User: The target is a bacterial SnoaL-like domain-containing protein.

Target sequence: MDGTHEGIVQAFRSRGFRPVYETSAITILTHPDHPGVEVRVGTVYVVIERDGREIYRIHHDRFDMAEALRRLGDPTTSPSSGTAESGEYT

Starting minibinder: SSEEELEELSEEEQEALINEFRQFLEEMKQRIRELRARAEEEDDEEAEELIEELIERHKEIAEKERRTLKSMAPDAIDAIDKLYENFVEEIEED

The two are predicted to dock like this:
């Protein structure tokens, strides 16, 4: 058993994610540069959703921050890719 | 098509998810109870409206978690659903 919950939360916080809902078992984080993104960190898993769509779900034993960041930057999952759909924000 | 790489969890891991969910719901309930008690003590009608919105948000978060856990812990679906149903009943007591 690896209690990596706090370490994963801290990894997201060090990249500017802010907790918006915290319990002893589950933390939910957001980031202003990733609108619509929610990160849910439990004690067994991490789930990242964008606009309600799951873009990364992994057991904490296999969690990789670089992979999470890559999926956040993936053009098919990120509105900030920017060139084709910029007309919806104000 | 890229499925998530999360495999079915062992029985022990599924039990950990159930315990995690139970604790998560208990903390949500405690927050709601505290807010209600405070709003009633101060007789604050505007706070009561905010509490209703908060309850709906908590139900949405718990429902998302319920669905996620049921997909990860198929042997625990009944336990997860019971925890969720009890949670909803307890926070909607009027």
């Amino acid at each position: 058993m690896d209690g990596t919950h706090e370490g994963i939360v801290q990894a997201f916080r060090s990249r500017g994610f802010r907790p918006v809902y915290e319990t002893s078992a589950i933390t939910i984080l957001t980031h202003p540069d990733h609108p619509g993104v929610e990160v849910r960190v439990g004690t067994v898993y991490v789930v990242i959703e964008r606009d309600g769509r799951e873009i990364y779900r992994i057991h904490h034993d296999r969690f990789d921050m670089a992979e999470a960041l890559r999926r956040l930057g993936d053009p098919t999952t990120s509105p900030s890719s920017g060139t084709a759909e910029s007309g919806e924000y104000t | 098509s890229s499925e998530e790489e999360l495999e079915e969890l062992s029985e022990e891991e599924q039990e950990a998810l159930i315990n995690e969910f139970r604790q998560f719901l208990e903390e949500m309930k405690q927050r709601i109870r505290e807010l209600r008690a405070r709003a009633e003590e101060e007789d604050d009608e505007e706070a009561e409206e905010l509490i209703e919105e908060l309850i709906e948000r908590h139900k949405e978060i718990a429902e998302k978690e319920r669905r996620t856990l049921k997909s990860m812990a198929p042997d625990a679906i009944d336990a997860i659903d019971k925890l969720y149903e009890n949670f909803v009943e307890e926070i909607e007591e009027d």

All structures and outcomes here are computed predictions, with no lab measurement behind them.

The binder's loop residue Glu7 only grazes target Arg62. Tell me whether Glu7Asn affects binding.

Advisor: It doesn't appear to in the prediction, so the starting design remains the parent, the design each new candidate is built on and compared with. Asn7 brushes target Arg57 instead, and one marginal contact is probably worth as little as the other.

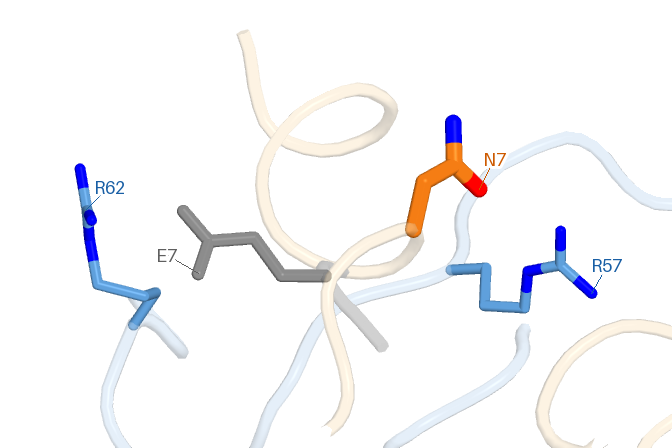
Glu7Asn, with the old side chain in gray, the new one in orange, and target Arg57 and Arg62 in blue. These views use one predicted model apiece and draw its polar contacts as dashes; only those that persist from model to model count as bonds in the text.

User: Ala16, in the binder's first helix, just reaches target Val44. What is the impact of Ala16Leu on binding strength?

Advisor: Predicted strength is essentially unaffected, and the parent stays. Leucine also only skims Val44, so its extra bulk apparently adds little packing.

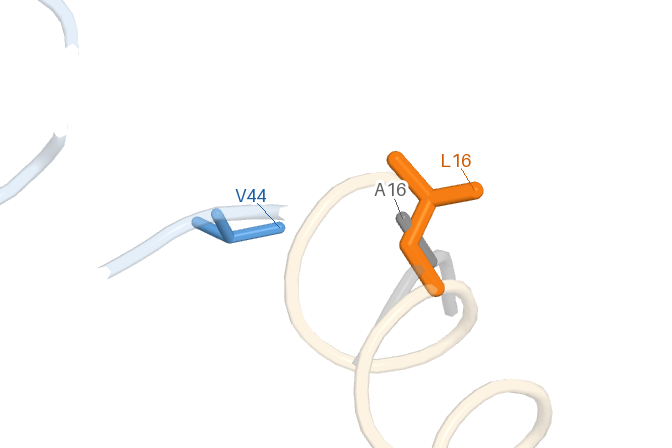
Ala16Leu beside target Val44.

User: In the same helix, Glu13 hydrogen-bonds to target His59 and lies near the like-charged target Asp61. Does Glu13Asp improve binding, or is it a liability?

Advisor: It greatly improves predicted binding, and this candidate becomes the parent. Asp13 rests against target Val44, and binder Gln23 gains packing with target Ala25. The shorter side chain probably fits this spot better while keeping its charge clear of Asp61.

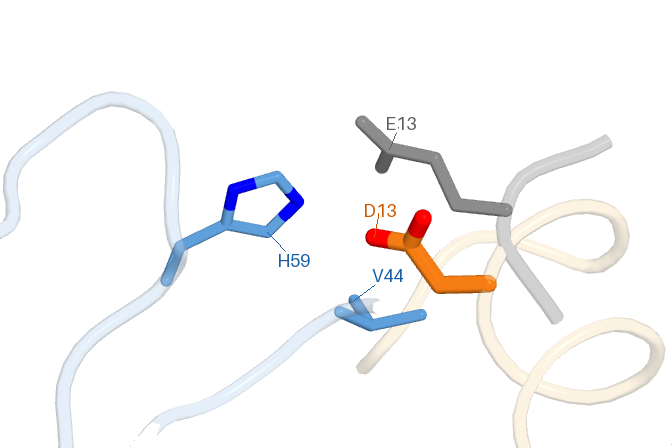
Glu13Asp with target Val44 and His59.

User: In this parent, binder Glu7 forms a salt bridge with target Arg62. After Glu7Trp, does the binder attach better?

Advisor: No, it is predicted to attach less well, so Glu7 stays. Tryptophan lies against target Ile58 and His59. Binder Leu17 gains contact with target Tyr45 and binder Thr68 hydrogen-bonds to target Arg40, but binder Glu20 leaves target Ile26. Since asparagine was tolerated earlier, the cost may come from accommodating the large ring, or from losing a salt bridge the starting design lacked.

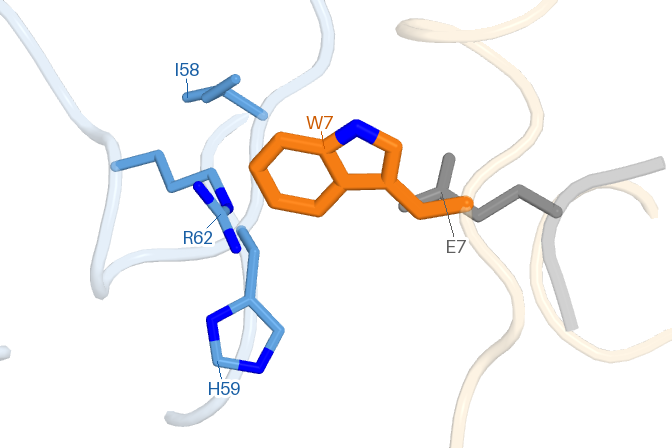
Glu7Trp, with the old binder laid onto the new pose, near target Ile58, His59 and Arg62.

User: Phe24, in the binder's first helix, contacts target Tyr21, Thr23 and Ile26. Glu65, in its second, leans on target Ile26 and Arg40 and forms a salt bridge with the latter. Tell me whether Phe24Leu/Glu65Leu affects binding.

Advisor: It seems to: modelled binding weakens, and the pair is dropped. Leu24 reaches only target Thr23, Leu65 touches Arg40 without pairing charges, and binder Arg31 loses its packing with target Tyr21. Either the lost aromatic surface or the lost salt bridge could be responsible.

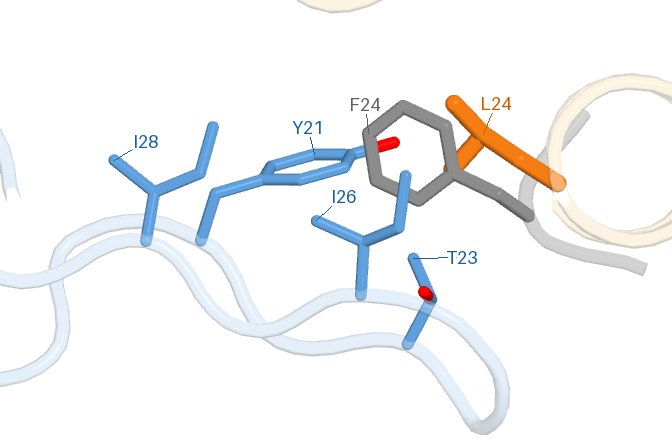
Phe24Leu among target Tyr21, Thr23, Ile26 and Ile28.

User: Leu17, in the binder's first helix, sits against target Val44. Identify the impact of Leu17Val.

Advisor: Predicted binding strength decreases sharply, so leucine stays. Valine hardly reaches Val44, and the pose shifts. Binder Asp13, Glu20 and Glu65 gain contacts with target His59, Ala25 and Tyr45, respectively, while binder Leu9 loses target Tyr45 and binder Gln23 loses target Ala25. Valine is probably too short to hold this hydrophobic contact.

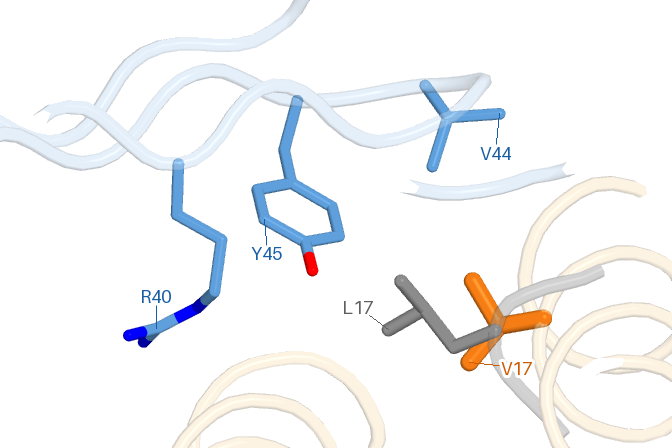
Leu17Val with target Arg40, Val44 and Tyr45.

User: Does Glu65Leu alone help, or is it a liability? It replaces the binder glutamate that touches target Ile26 and pairs with target Arg40.

Advisor: It's a predicted liability and is not kept. Leucine retains contact with Ile26 but cannot form the salt bridge, the likely cause of the loss. This could account for the earlier pair's result, leaving the effect of Phe24Leu unresolved.

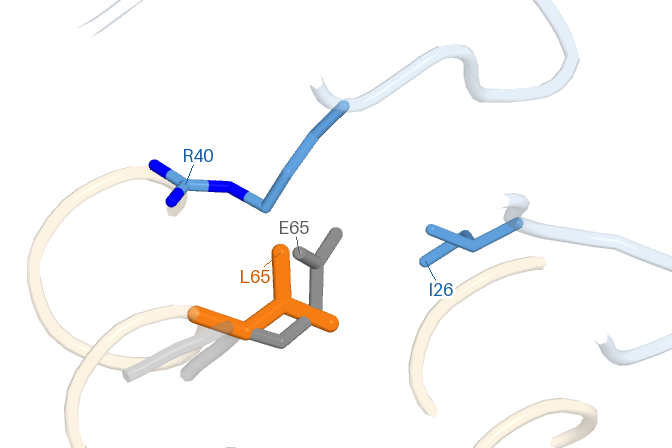
Glu65Leu beside target Ile26 and Arg40.

User: Gln23, in the binder's first helix, hydrogen-bonds to target Ser24 and touches target Ala25. Does the binder attach better after Gln23Met?

Advisor: No, it is expected to attach about as before, and the parent stands. Methionine keeps the Ala25 contact without the hydrogen bond, while binder Met72 gains contact with target Val47. That hydrogen bond seems dispensable.

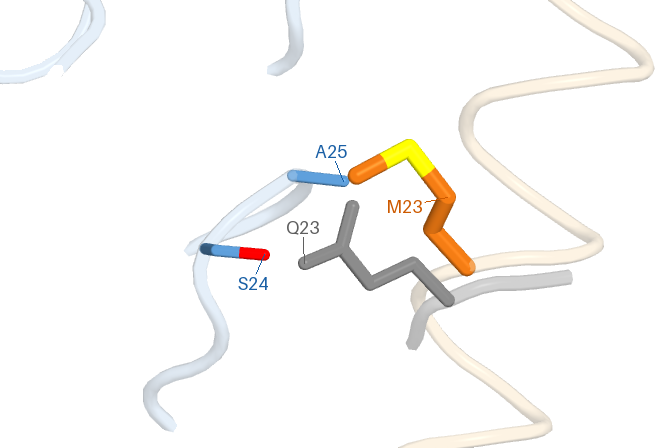
Gln23Met with target Ser24 and Ala25.

User: Binder Asp13 rests on target Val44. Tell me whether Asp13Met affects binding.

Advisor: It seems to: predicted binding weakens greatly, so Asp13 stays. This candidate has no reliable placement on the target, so contacts cannot explain the result. With both glutamate and methionine faring worse than aspartate, the position may prefer a short side chain.

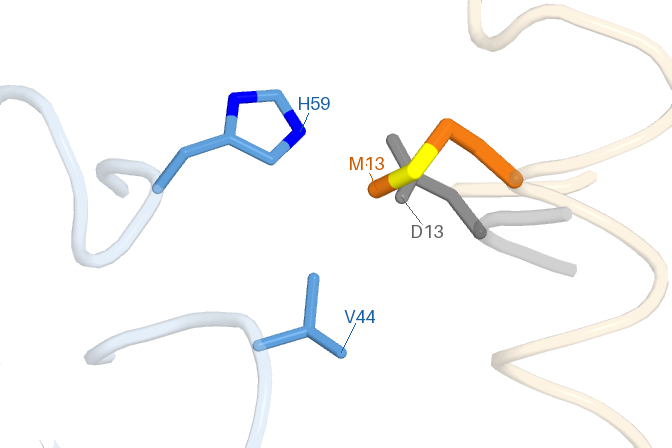
Asp13Met with target Val44 and His59.

User: What is the impact of Leu17Glu, which replaces the binder leucine lying against target Val44?

Advisor: Computed binding strength falls steeply, and the substitution is dropped. Glu17 forms a salt bridge with target Arg40 in place of the Val44 contact. Binder Thr68 also meets Arg40, and binder His58 loses a hydrogen bond to target Tyr21. Taken with valine, this suggests the position needs both reach and hydrophobicity.

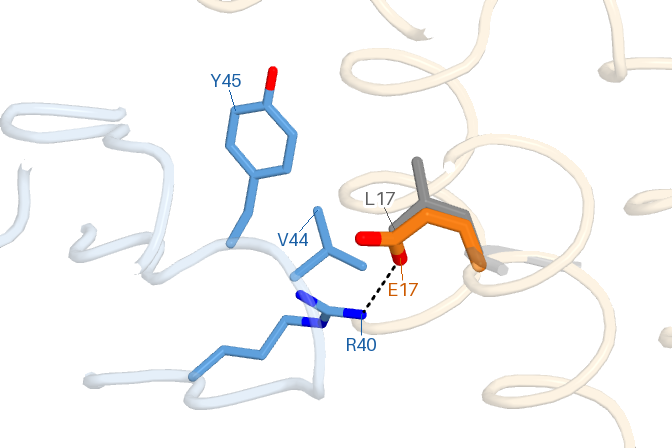
Leu17Glu among target Arg40, Val44 and Tyr45.

User: In the binder's second helix, Ile61 contacts target Tyr21, while Thr68 only grazes target Arg40, Val47 and Glu49. Is Ile61Val/Thr68Leu an improvement or a liability?

Advisor: It improves predicted binding, and both substitutions enter the parent. Val61 still touches Tyr21, and Leu68 settles against Arg40 and Val47. Binder Asp13 gains a hydrogen bond to target His59 and binder Leu17 reaches target Tyr45, while binder Arg31 and Met72 lose packing with target Tyr21 and Arg57, respectively. Leucine plausibly covers the target's strands better, but neither substitution is tested alone.

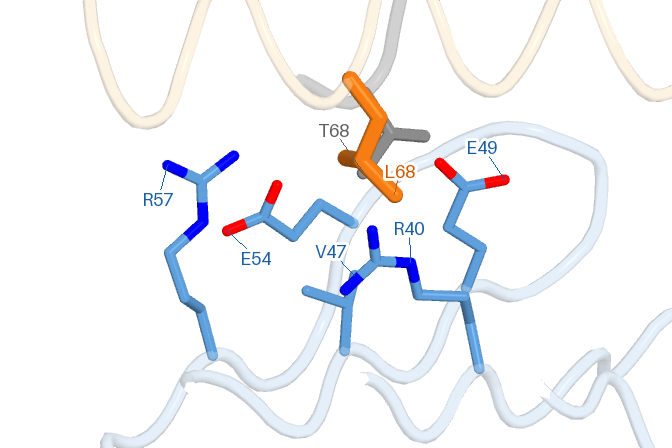
Thr68Leu with target Arg40, Val47, Glu49, Glu54 and Arg57.

User: In the binder's first helix, Glu27 touches target Thr23 and Ser24, hydrogen-bonding to the serine's backbone and side chain. Neighboring Met28 rests on target Tyr21. Does the binder attach better after Glu27Asp/Met28Gly?

Advisor: No, it is predicted to attach far less well, and neither is kept. Asp27 preserves both hydrogen bonds and the Thr23 contact, though not the packing with Ser24, while Gly28 makes no lasting contact. Glycine removes a hydrophobic side chain and tends to destabilize helices, making it a plausible cause, but the two effects are not separated.

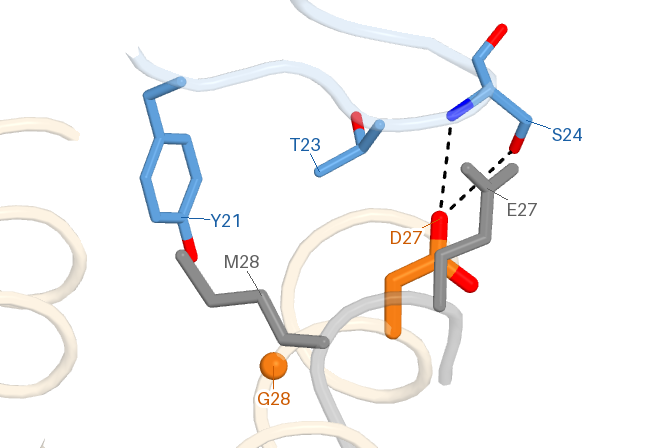
Glu27Asp/Met28Gly with target Tyr21, Thr23 and Ser24.

User: Binder Gln23 touches target Ala25, and His58, in the binder's second helix, lies against target Tyr21. Tell me whether Gln23Trp/His58Val affects binding.

Advisor: It seems to: modelled binding becomes much weaker, so the parent stays. Tryptophan scarcely meets Ala25, valine has no stable target contact, and binder Glu27 loses packing with target Ser24. Too much bulk at one site or too little reach at the other could explain it.

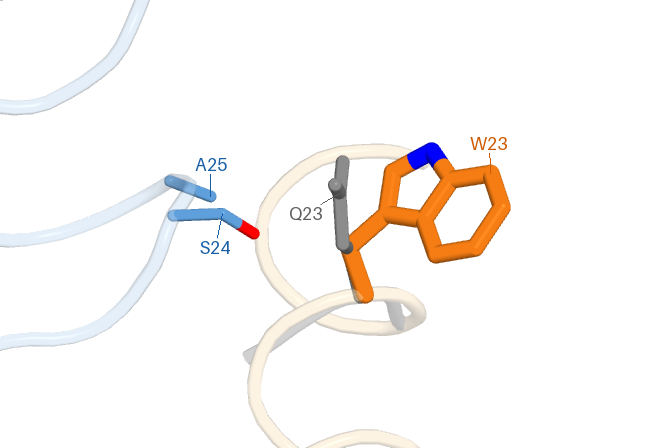
Gln23Trp beside target Ser24 and Ala25.

User: The binder's loop residue Glu92 makes no consistent contact with the target. Identify the impact of Glu92Asp.

Advisor: Predicted binding strength is about the same, and the parent is unchanged. Asp92 is likewise uninvolved, so this conservative substitution probably has little to disturb.

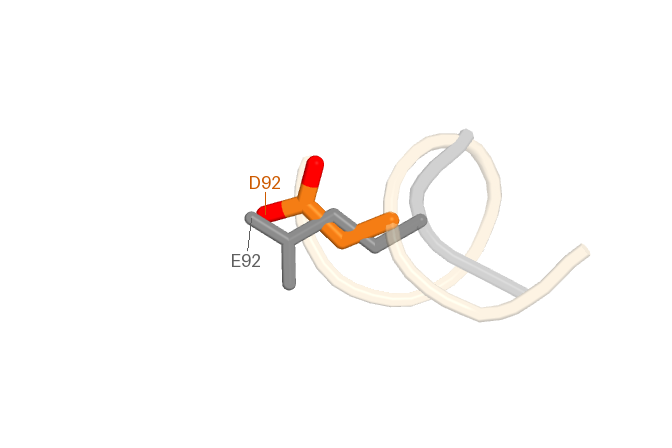
Glu92Asp, with no target residue close enough to draw.

User: Binder Glu65 touches target Ile26 and forms a salt bridge with target Arg40. Does Glu65Gln improve binding, or is it a liability?

Advisor: It's a large liability in the prediction and is dropped. Glutamine keeps the Ile26 contact but offers Arg40 only a hydrogen bond, and binder Glu20 loses its own salt bridge to that arginine. Because glutamine is nearly the same shape as glutamate, the missing charge is the likely cause.

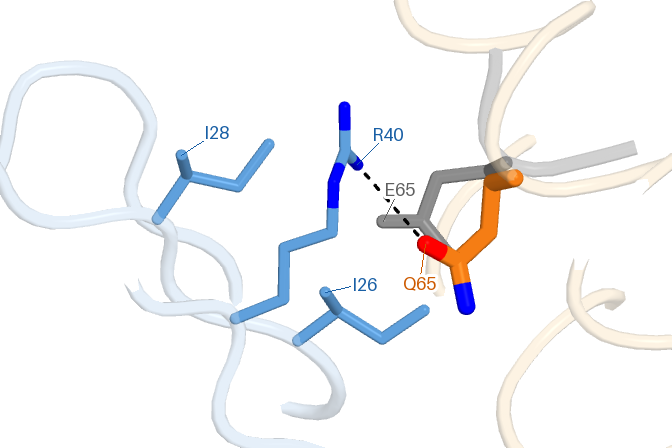
Glu65Gln with target Ile26, Ile28 and Arg40.

User: Binder Gln23 still rests on target Ala25. After Gln23Thr, does the binder attach better?

Advisor: Yes, it is predicted to attach better, and this candidate becomes the parent. The new threonine touches the same alanine, so the contacts do not explain the gain. A compact side chain may simply sit more comfortably beside this target loop.

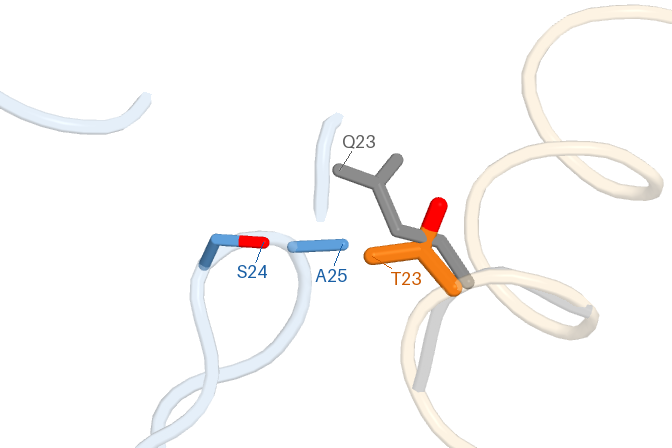
Gln23Thr with target Ser24 and Ala25.

User: In the binder's second helix, Lys64 forms salt bridges with target Glu38 and Glu49, while Glu65 lies against target Ile26 and Arg40, pairing with the arginine. Tell me whether Lys64Arg/Glu65Gln affects binding.

Advisor: It seems to: predicted binding weakens, and the pair is not kept. Arg64 retains both salt bridges but brings its positive charge near Arg40. Gln65 touches Ile26 and hydrogen-bonds to Arg40, which loses its salt bridge with binder Glu20 too. Binder Arg31 gains packing with target Tyr21, and binder Met72 with target Val47 and Arg57, but poorer charge balance around Arg40 probably outweighs this.

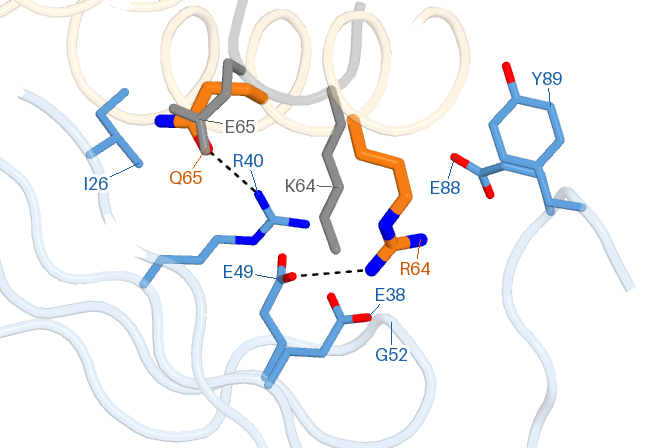
Lys64Arg/Glu65Gln with target residues including Ile26, Glu38, Arg40 and Glu49.

User: On this same parent, with binder Glu65 touching target Ile26 and paired with target Arg40, what is the impact of Glu65Gln alone?

Advisor: Predicted binding strength decreases greatly, so glutamate stays. Gln65 keeps only the Ile26 contact. Target Arg40 again loses its salt bridge with binder Glu20 and now has binder Lys64 nearby, while binder Met72 gains contact with target Arg57. Lost negative charge again looks responsible. Lys64Arg seems to soften that loss, though it is untested alongside Glu65.

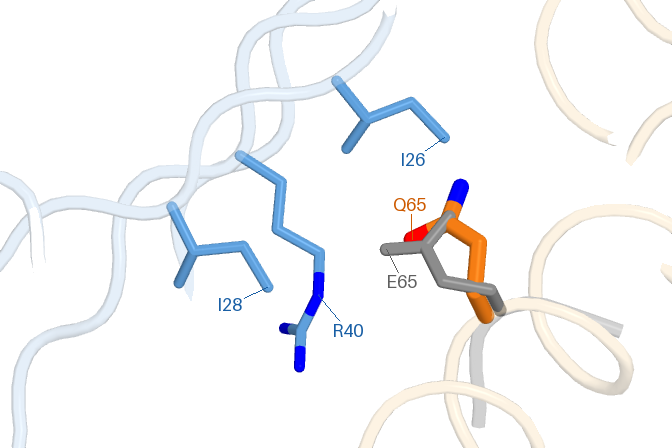
Glu65Gln beside target Ile26, Ile28 and Arg40.

User: Which design is best overall, and what does this target want from a binder?

Advisor: The best carries Glu13Asp/Gln23Thr/Ile61Val/Thr68Leu. It is predicted to bind far better than the starting design, with a confidently modelled interface.

Final sequence: SSEEELEELSEEDQEALINEFRTFLEEMKQRIRELRARAEEEDDEEAEELIEELIERHKEVAEKERRLLKSMAPDAIDAIDKLYENFVEEIEED

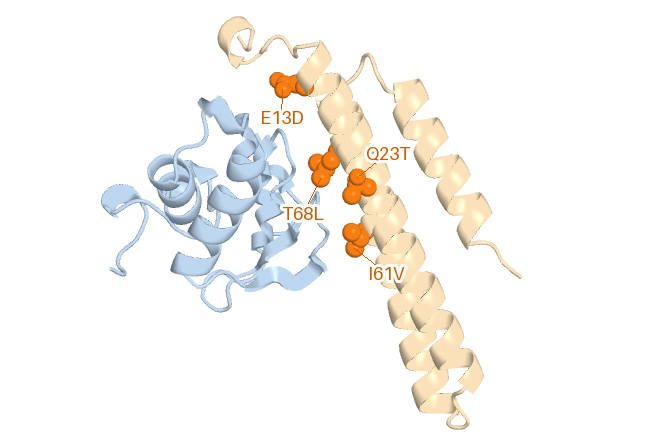
The whole final complex, with the target in pale blue, the binder in pale orange, and side chains that differ from the start as orange spheres.

On the binder's first helix, the predictions favor a short aspartate at 13 and a hydrophobic leucine at 17, both against target Val44, and a compact threonine at 23 against target Ala25. Binder Glu20 and Glu27 hydrogen-bond to the target's loops at Thr43 and Ser24, respectively. Binder Phe24 and Met28, with His58 from the second helix, surround target Tyr21. Keeping these three large looks favorable, although each is changed only as part of a pair.

On the second helix, the predictions favor a negative charge at 65, which joins binder Glu20 in pairing with target Arg40. They also favor Val61 and Leu68 together, with the leucine covering target Arg40 and Val47. Binder Lys64 supplies a positive partner for target Glu38 and Glu49.

They disfavor neutralizing binder position 65, shortening or charging 17, lengthening 13, and placing tryptophan at 7.